Designing a nanobody against a Streptomyces carbohydrate-binding module

How does a protein grip a surface where aromatic rings sit among polar side chains and exposed backbone? It has to cover the greasy parts while replacing the hydrogen bonds that the polar parts make with water. That is our problem on this target, a Streptomyces protein containing a family 20 carbohydrate-binding module.

The target sequence: MADADATDVTFSESATTDWGTNVCVVGSLPSLGSWNAADAIPLSSAAYPVWRKLVIVPRSTSFTYKYVERDASGNVTWESGTNRSYTTGGSSGYTTSDTWK

Our starting nanobody: QVQLQESGGGLVQAGGSLRLSCAASGRTFSNYAMGWFRQAPGKEREFVAAVNGSGSYTYYADSVKGRFTISRDNAKNTVFLQMNSLKPEDTAVYYCAGVEGHGGGPYEEFYDYWGKGTQVTVSS

Backbone model:
């Protein structure tokens, strides 16, 4: 049974990387790792250079997030600029359209 | 979907050599980065080696550098692990793993497909 208070966001990020460097998303929500880069959510690169992952998040909720790259040595690079913002409503699903900055 | 099957494990004396193979089925192999991981009894699974889809970049755990070589034959949809100068510490179940696209590397959470494993036992 679907949680009436939950929806999903498909995070979609265009990023080119050196091979072995993965893109992850991290953000304010517990389901986004509560801003702990070690808990960042891995994105799939099956449609490289677009990285995607569906994450379950609360409905009608504003949150912030950012993309990080984790290289093969374990170094984390945060994308530049201020945190991104997103707000879910009552719909059954949402998709971002982001580009590494 | 991709299915992975390891082979080539077995019992070998310390100092010996063994070559593992991992056959992939189902999808275009050259789009997949591949890795080898291993797990000894009572220990966490650890990274061994990885190779990108084209075979142009490889990574190795420090513990196997100079002794193990990962390679792939995309025409045969197969990835290999040549293990030389084997030590009792190399005893483990060896798993092949794969992920489509550009990711992978040493982090097992980025791999989507896993084989069932093949046992390697190195006697002293």
């Amino acid at each position: 049974m679907a949680d009436a208070d939950a929806t999903d966001v498909t995070f979609s990020e265009s990023a080119t990387t050196d091979w072995g460097t993965n893109v992850c998303v991290v953000g304010s929500l517990p389901s986004l790792g509560s801003w702990n880069a070690a808990d960042a959510i891995p994105l799939s690169s099956a449609a490289y250079p677009v990285w995607r992952k569906l994450v379950i998040v609360p409905r009608s909720t504003s949150f912030t997030y950012k993309y990080v790259e984790r290289d093969a040595s374990g170094n984390v690079t945060w994308e530049s600029g201020t945190n991104r913002s997103y707000t879910t409503g009552g719909s059954s699903g949402y998709t971002t359209s982001d580009t590494w900055k | 979907q991709v299915q992975l099957q390891e082979s080539g494990g077995g019992l070998v004396q310390a100092g010996g050599s063994l070559r593992l193979s991992c056959a992939a089925s189902g999808r275009t192999f050259s789009n997949y980065a591949m890795g080898w991981f291993r797990q000894a009894p009572g220990k966490e699974r650890e990274f061994v080696a990885a190779v990108n889809g084209s075979g142009s970049y490889t990574y190795y755990a420090d513990s196997v550098k100079g002794r193990f070589t990962i390679s792939r034959d995309n025409a045969k949809n197969t990835v290999f692990l040549q293990m030389n100068s084997l030590k009792p510490e190399d005893t483990a179940v060896y798993y092949c793993a794969g992920v489509e696209g550009h990711g992978g590397g040493p982090y097992e959470e980025f791999y989507d497909y896993w084989g069932k494993g093949t046992q390697v036992t190195v006697s002293s």

Every structure and binding effect here comes from computation, not experiment. Numbering runs sequentially along each chain, without an antibody scheme. Each round mutates the best nanobody so far, which we call the template.

1. We begin in the binder's CDR2 loop with Tyr59 to Leu. The tyrosine touches target Trp19, Gly20 and Ala72 and hydrogen-bonds to the Trp19 backbone. Predicted binding is improved, and Leu59 enters the template. Leucine still meets target Trp19 and Ala72, suggesting that nonpolar contact matters more here than the hydrogen bond.

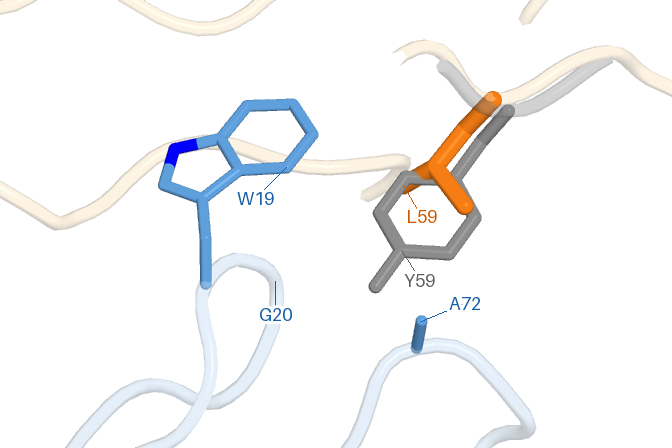
Tyr59 to Leu beside target Trp19, Gly20 and Ala72, with the old side chain gray, the new one orange and the target blue. Dashes in these pictures mark polar contacts in a single prediction; the text goes by what most predictions agree on, which may be fewer bonds.

2. In CDR3, we change Pro106 to Arg, where proline rests against target Ala72. Predicted binding is essentially unchanged, so the template stays. Arginine adds a hydrogen bond to that alanine's backbone, but binder Tyr107 loses one to target Asp71, perhaps cancelling the gain.

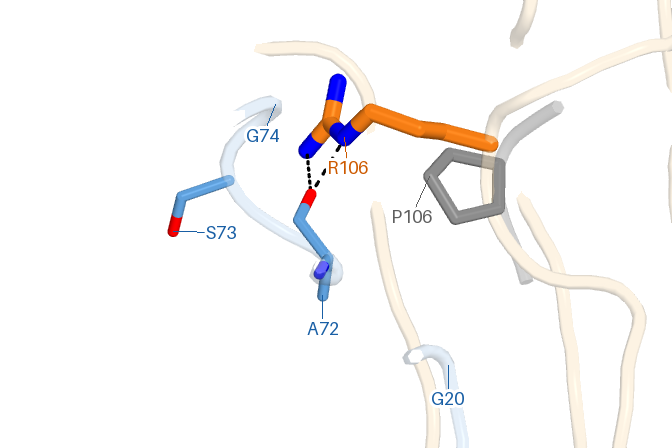
Pro106 to Arg near target Ala72, Ser73 and Gly74.

3. Next comes Tyr107 to Gln. The tyrosine lies against target Arg70 and Ala72 and hydrogen-bonds to the backbone of Asp71 and Gly74. Computed binding goes up, and we keep Gln107. Glutamine retains the contact with target Arg70, which binder Phe110 now also reaches. Other contacts disappear, so the gain has no obvious explanation.

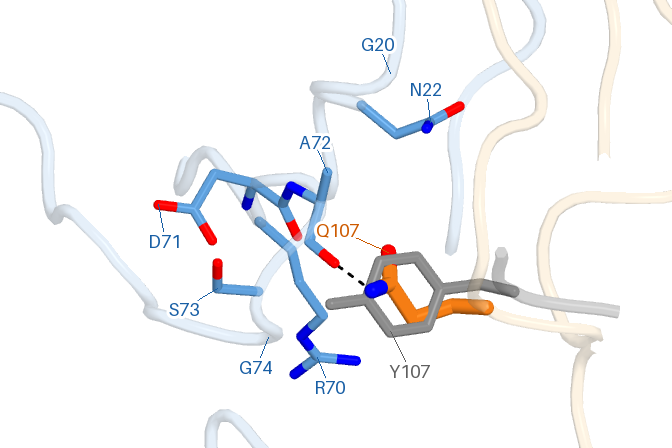
Tyr107 to Gln near target Arg70, Asp71 and Ala72.

4. We pair Tyr57 to Asp in CDR2 with Gly103 to Ala in CDR3. The tyrosine touches target Trp19, while the glycine backbone hydrogen-bonds to target Trp19 and Ser45. The pair is predicted to strengthen binding, and both carry forward. Asp57 still touches target Trp19; Ala103 loses its bond there, keeps the other and reaches target Trp51, as does binder His102. The added methyl may fill a small hollow, though either mutation could be responsible.

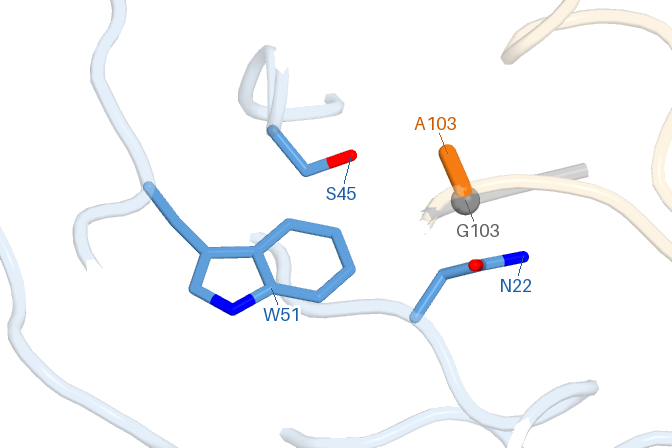
Gly103 to Ala among target Asn22, Ser45 and Trp51.

5. Now we try Leu59 to Tyr with Gly104 to Phe. The leucine contacts target Trp19 and Ala72, and the glycine backbone bonds to target Asn22. Predicted binding is far weaker, and no reliable bound structure emerges. Since earlier designs accommodate Tyr59, crowding by the new phenylalanine is the likelier cause.

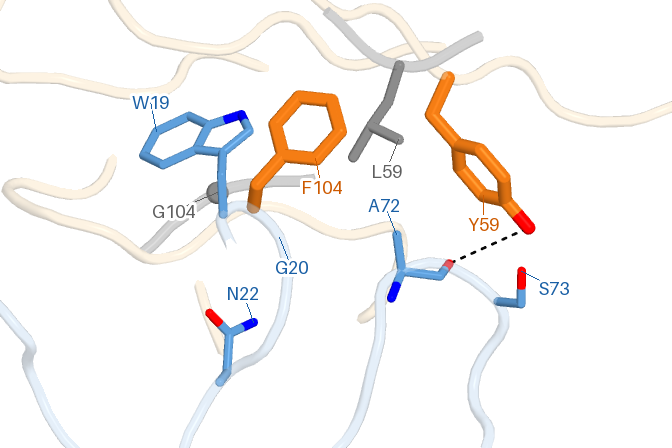
Gly104 to Phe and Leu59 to Tyr, with target Trp19, Asn22 and Ala72.

6. Asn52 to Ser shortens a CDR2 side chain lying against target Trp19. The mutation is predicted to be tolerated, without benefit, so we retain Asn52. Serine preserves the contact, which may be enough. The salt bridge from binder Glu109 to target Arg70 disappears at no evident cost.

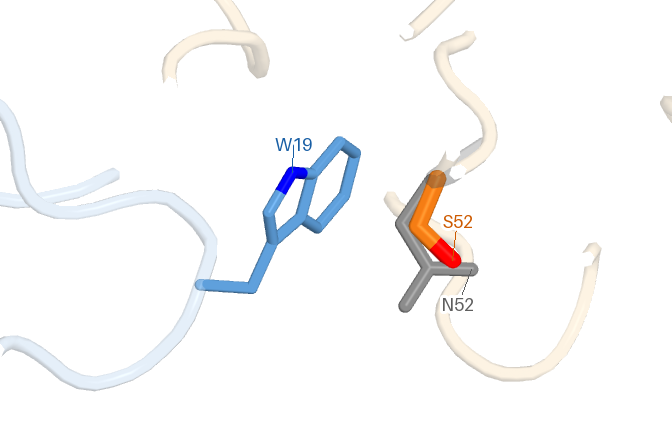
Asn52 to Ser beside target Trp19.

7. We return to the proline against target Ala72, with Pro106 to Lys. Computed binding goes down sharply. Lysine keeps that contact, but binder Gln107 lets go of target Arg70, and binder Ala103 of target Trp51. Arginine is tolerated here on an earlier template, so a loop rearrangement seems likelier than a simple charge effect.

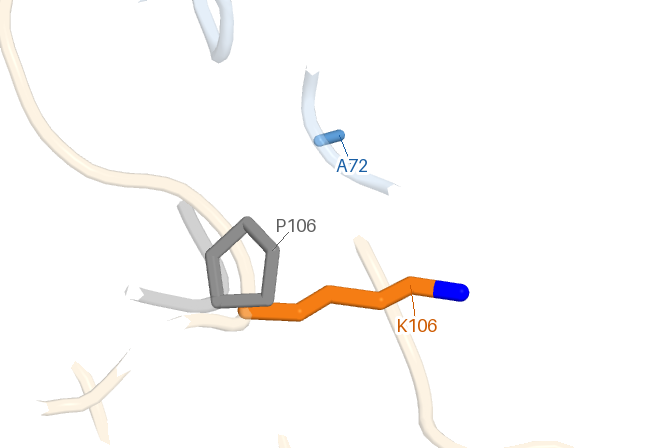
Pro106 to Lys beside target Ala72.

8. Take Gly101 to Tyr together with Gly105 to His. In CDR3, the first glycine grazes target Ser45 and Ala46, and the second grazes target Trp19. Predicted binding is greatly reduced. The nanobody cannot be placed with confidence, perhaps because the loop needs glycine's small size or backbone freedom at one or both positions.

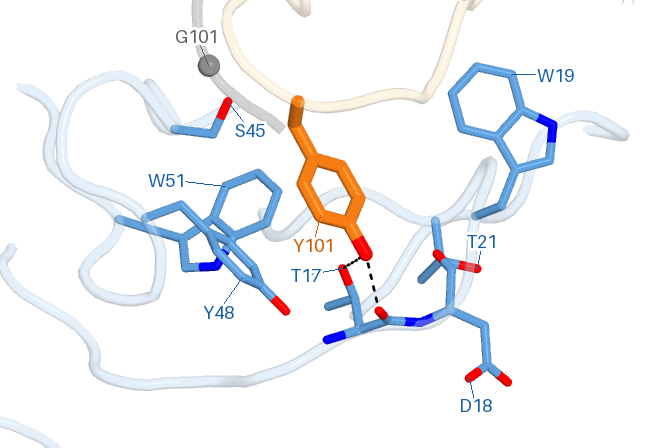
Gly101 to Tyr near target Trp19, Ser45 and Tyr48.

9. Phe110 to Trp enlarges a CDR3 ring that covers target Asn22, Val23, Cys24 and Pro42. This is predicted to weaken binding. Tryptophan misses target Val23, and binder Gln107 loses its hold on target Arg70, suggesting that the larger ring displaces its surroundings.

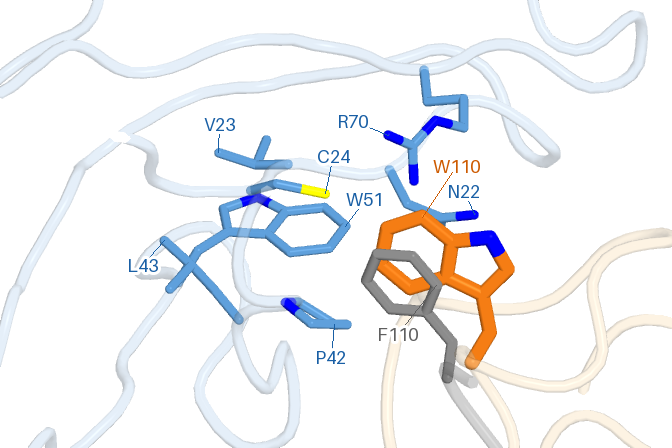
Phe110 to Trp by target Asn22, Val23, Cys24 and Pro42.

10. We make Gly105 to Met alone, at a position that only brushes target Trp19. The mutation is predicted to be severely damaging, leaving no trustworthy model of the complex. A residue with little contact can evidently matter, probably by letting the loop turn tightly.

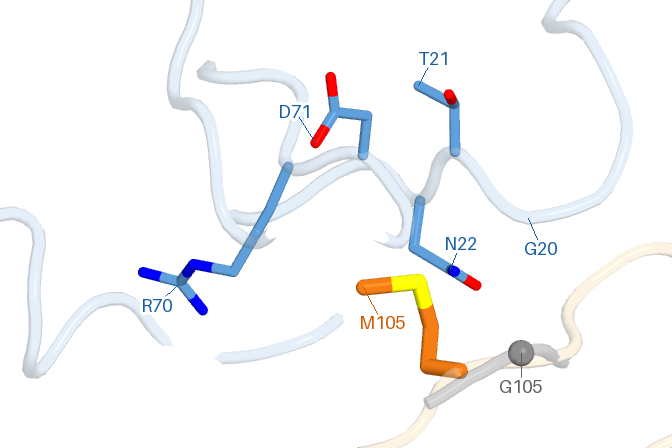
Gly105 to Met near target Gly20, Asn22 and Arg70.

11. Ala50 to Pro in CDR2 comes with Ala103 to Leu. The first alanine touches target Trp19; the second meets target Trp51 and bonds through its backbone to Ser45. Computed binding goes down steeply, with no dependable bound arrangement. Proline may distort the backbone, or leucine may overfill the available space.

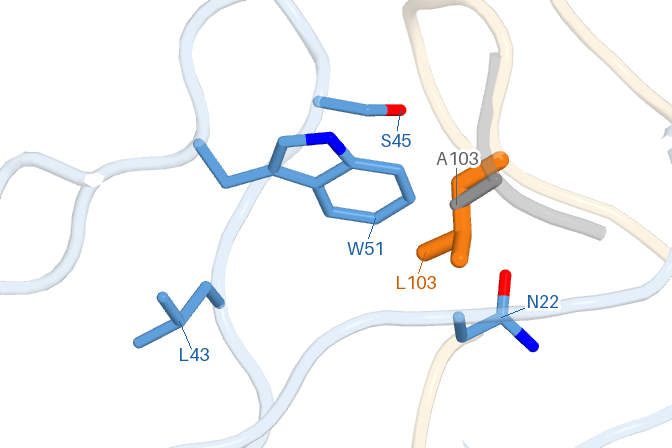
Ala103 to Leu among target Leu43, Ser45 and Trp51.

12. We combine Gly101 to Asn with Ala103 to Val. The glycine skims target Ser45 and Ala46, and the alanine engages target Ser45 and Trp51. Predicted binding is much weaker, and the placement is too uncertain to read contacts. Crowding is plausible, but we cannot separate the mutations.

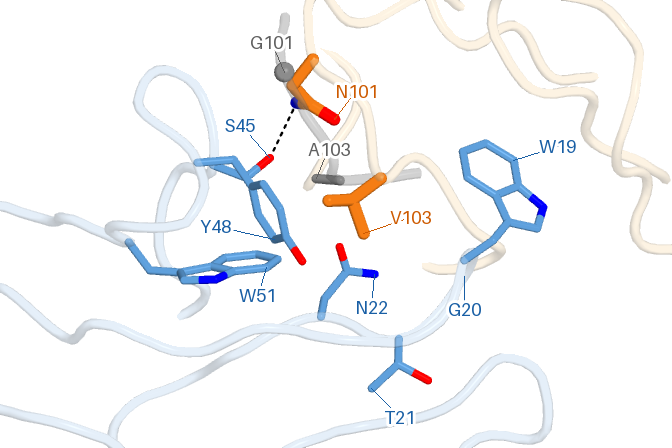
Ala103 to Val and Gly101 to Asn, with target Ser45, Tyr48 and Trp51.

13. Next are Thr58 to Val, at a CDR2 position scarcely touching target Trp19, and Phe110 to Gln, over target Asn22, Val23, Cys24 and Pro42. Together they are predicted to weaken binding greatly. Valine remains peripheral, while glutamine keeps only target Asn22, and nearby bonds to target Arg70 disappear. Lost nonpolar coverage is the likely, though unisolated, cause.

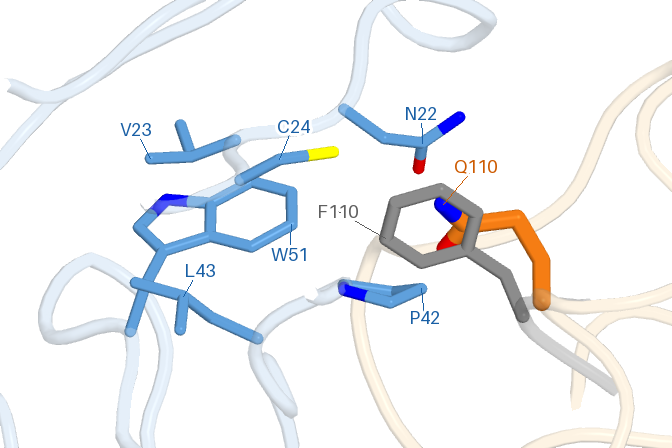
Phe110 to Gln by target Asn22, Cys24 and Pro42.

14. Gly104 to Asp changes the residue whose backbone bonds to target Asn22, while Phe110 to Met replaces the ring on the adjoining patch. Predicted binding is drastically reduced, and no convincing complex forms in the model. A buried charge, a strained turn or the missing ring could each contribute.

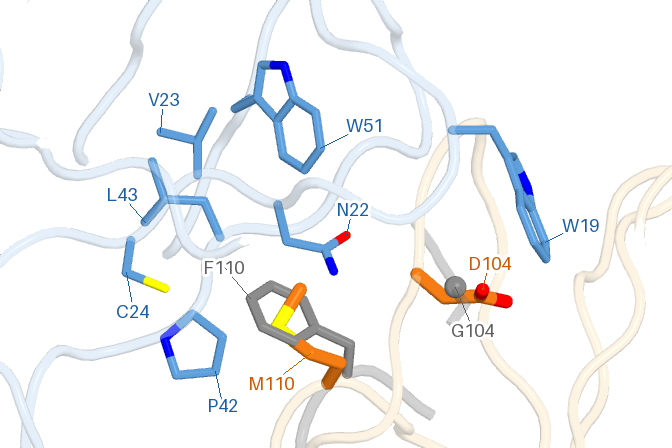
Phe110 to Met and Gly104 to Asp, with target Asn22, Cys24 and Pro42.

15. We try Glu109 to Arg with Phe110 to Asp. The glutamate forms a salt bridge with target Arg70 and, like the phenylalanine, touches target Pro42. Computed binding goes down. Arginine loses the bridge and only grazes the target, while aspartate trades the ring's packing for a hydrogen bond to target Asn22, apparently too little compensation.

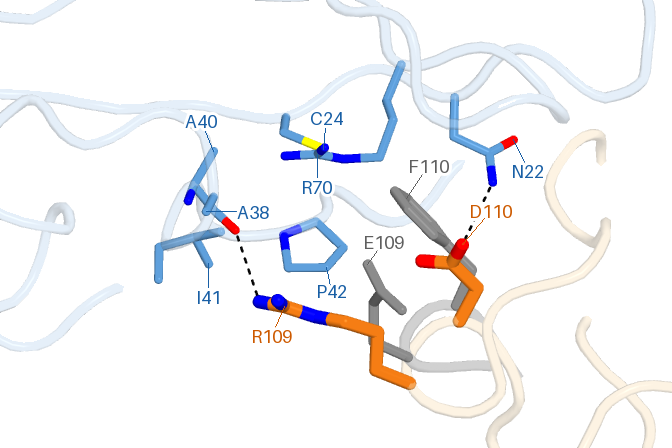
Phe110 to Asp and Glu109 to Arg, with target Asn22, Pro42 and Arg70.

16. Ala33 to Ser in CDR1 accompanies Glu109 to Asp. The alanine rests on target Trp19, and the glutamate engages target Pro42 and Arg70. The pair is predicted to be advantageous, and both join the template. Serine hydrogen-bonds to target Trp19, while aspartate preserves the packing and salt bridge. The new bond, the shorter acid or both may help.

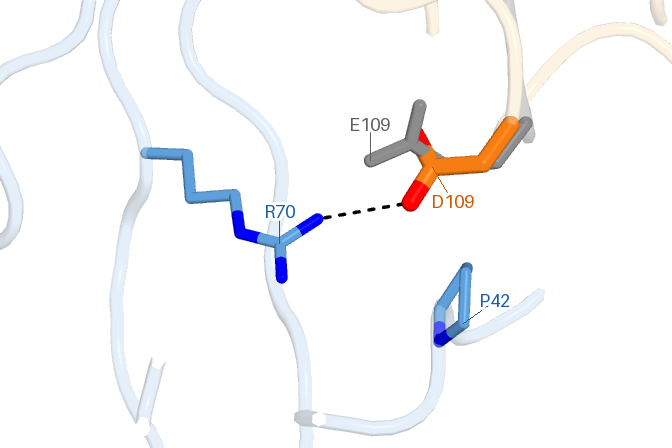
Glu109 to Asp beside target Pro42 and Arg70.

Our best design therefore carries Ser33, Asp57, Leu59, Ala103, Gln107 and Asp109, and its predicted binding is far stronger than that of the starting nanobody.

Its sequence: QVQLQESGGGLVQAGGSLRLSCAASGRTFSNYSMGWFRQAPGKEREFVAAVNGSGSDTLYADSVKGRFTISRDNAKNTVFLQMNSLKPEDTAVYYCAGVEGHAGGPQEDFYDYWGKGTQVTVSS

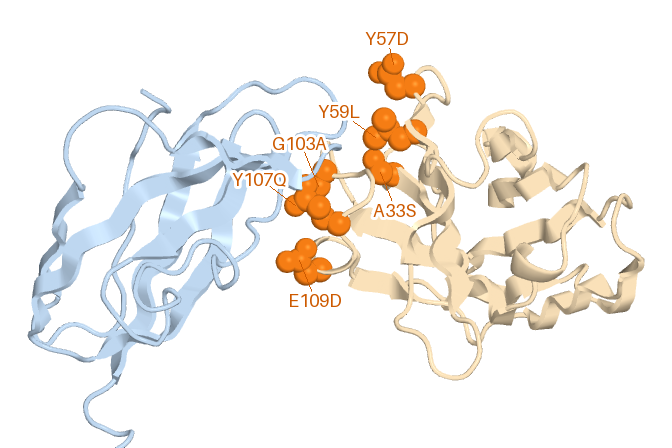
The final complex, with the target pale blue, the binder pale orange and side chains that differ from the start as orange spheres.

So what does this target want? The predictions favor surrounding target Trp19 with modest side chains: a hydrogen-bonding serine at binder position 33, alongside Ala50, Asn52, Asp57 and a nonpolar Leu59. Binder His102, never mutated here, contacts target Thr17, Trp19, Ser45, Tyr48 and Trp51. Small residues at binder positions 103 and 104 offer their backbones to target Ser45 and Asn22.

Further along CDR3, the predictions favor glutamine at 107 to bond with the backbone of target Arg70 and Asp71, an acid at 109 facing that arginine, and phenylalanine at 110 over target Val23, Cys24 and Pro42. They disfavor lysine at 106 and a larger or polar residue at 110. They also argue against bulk at 101, 103, 104 and 105, although only at 105 is that penalty seen with a lone mutation.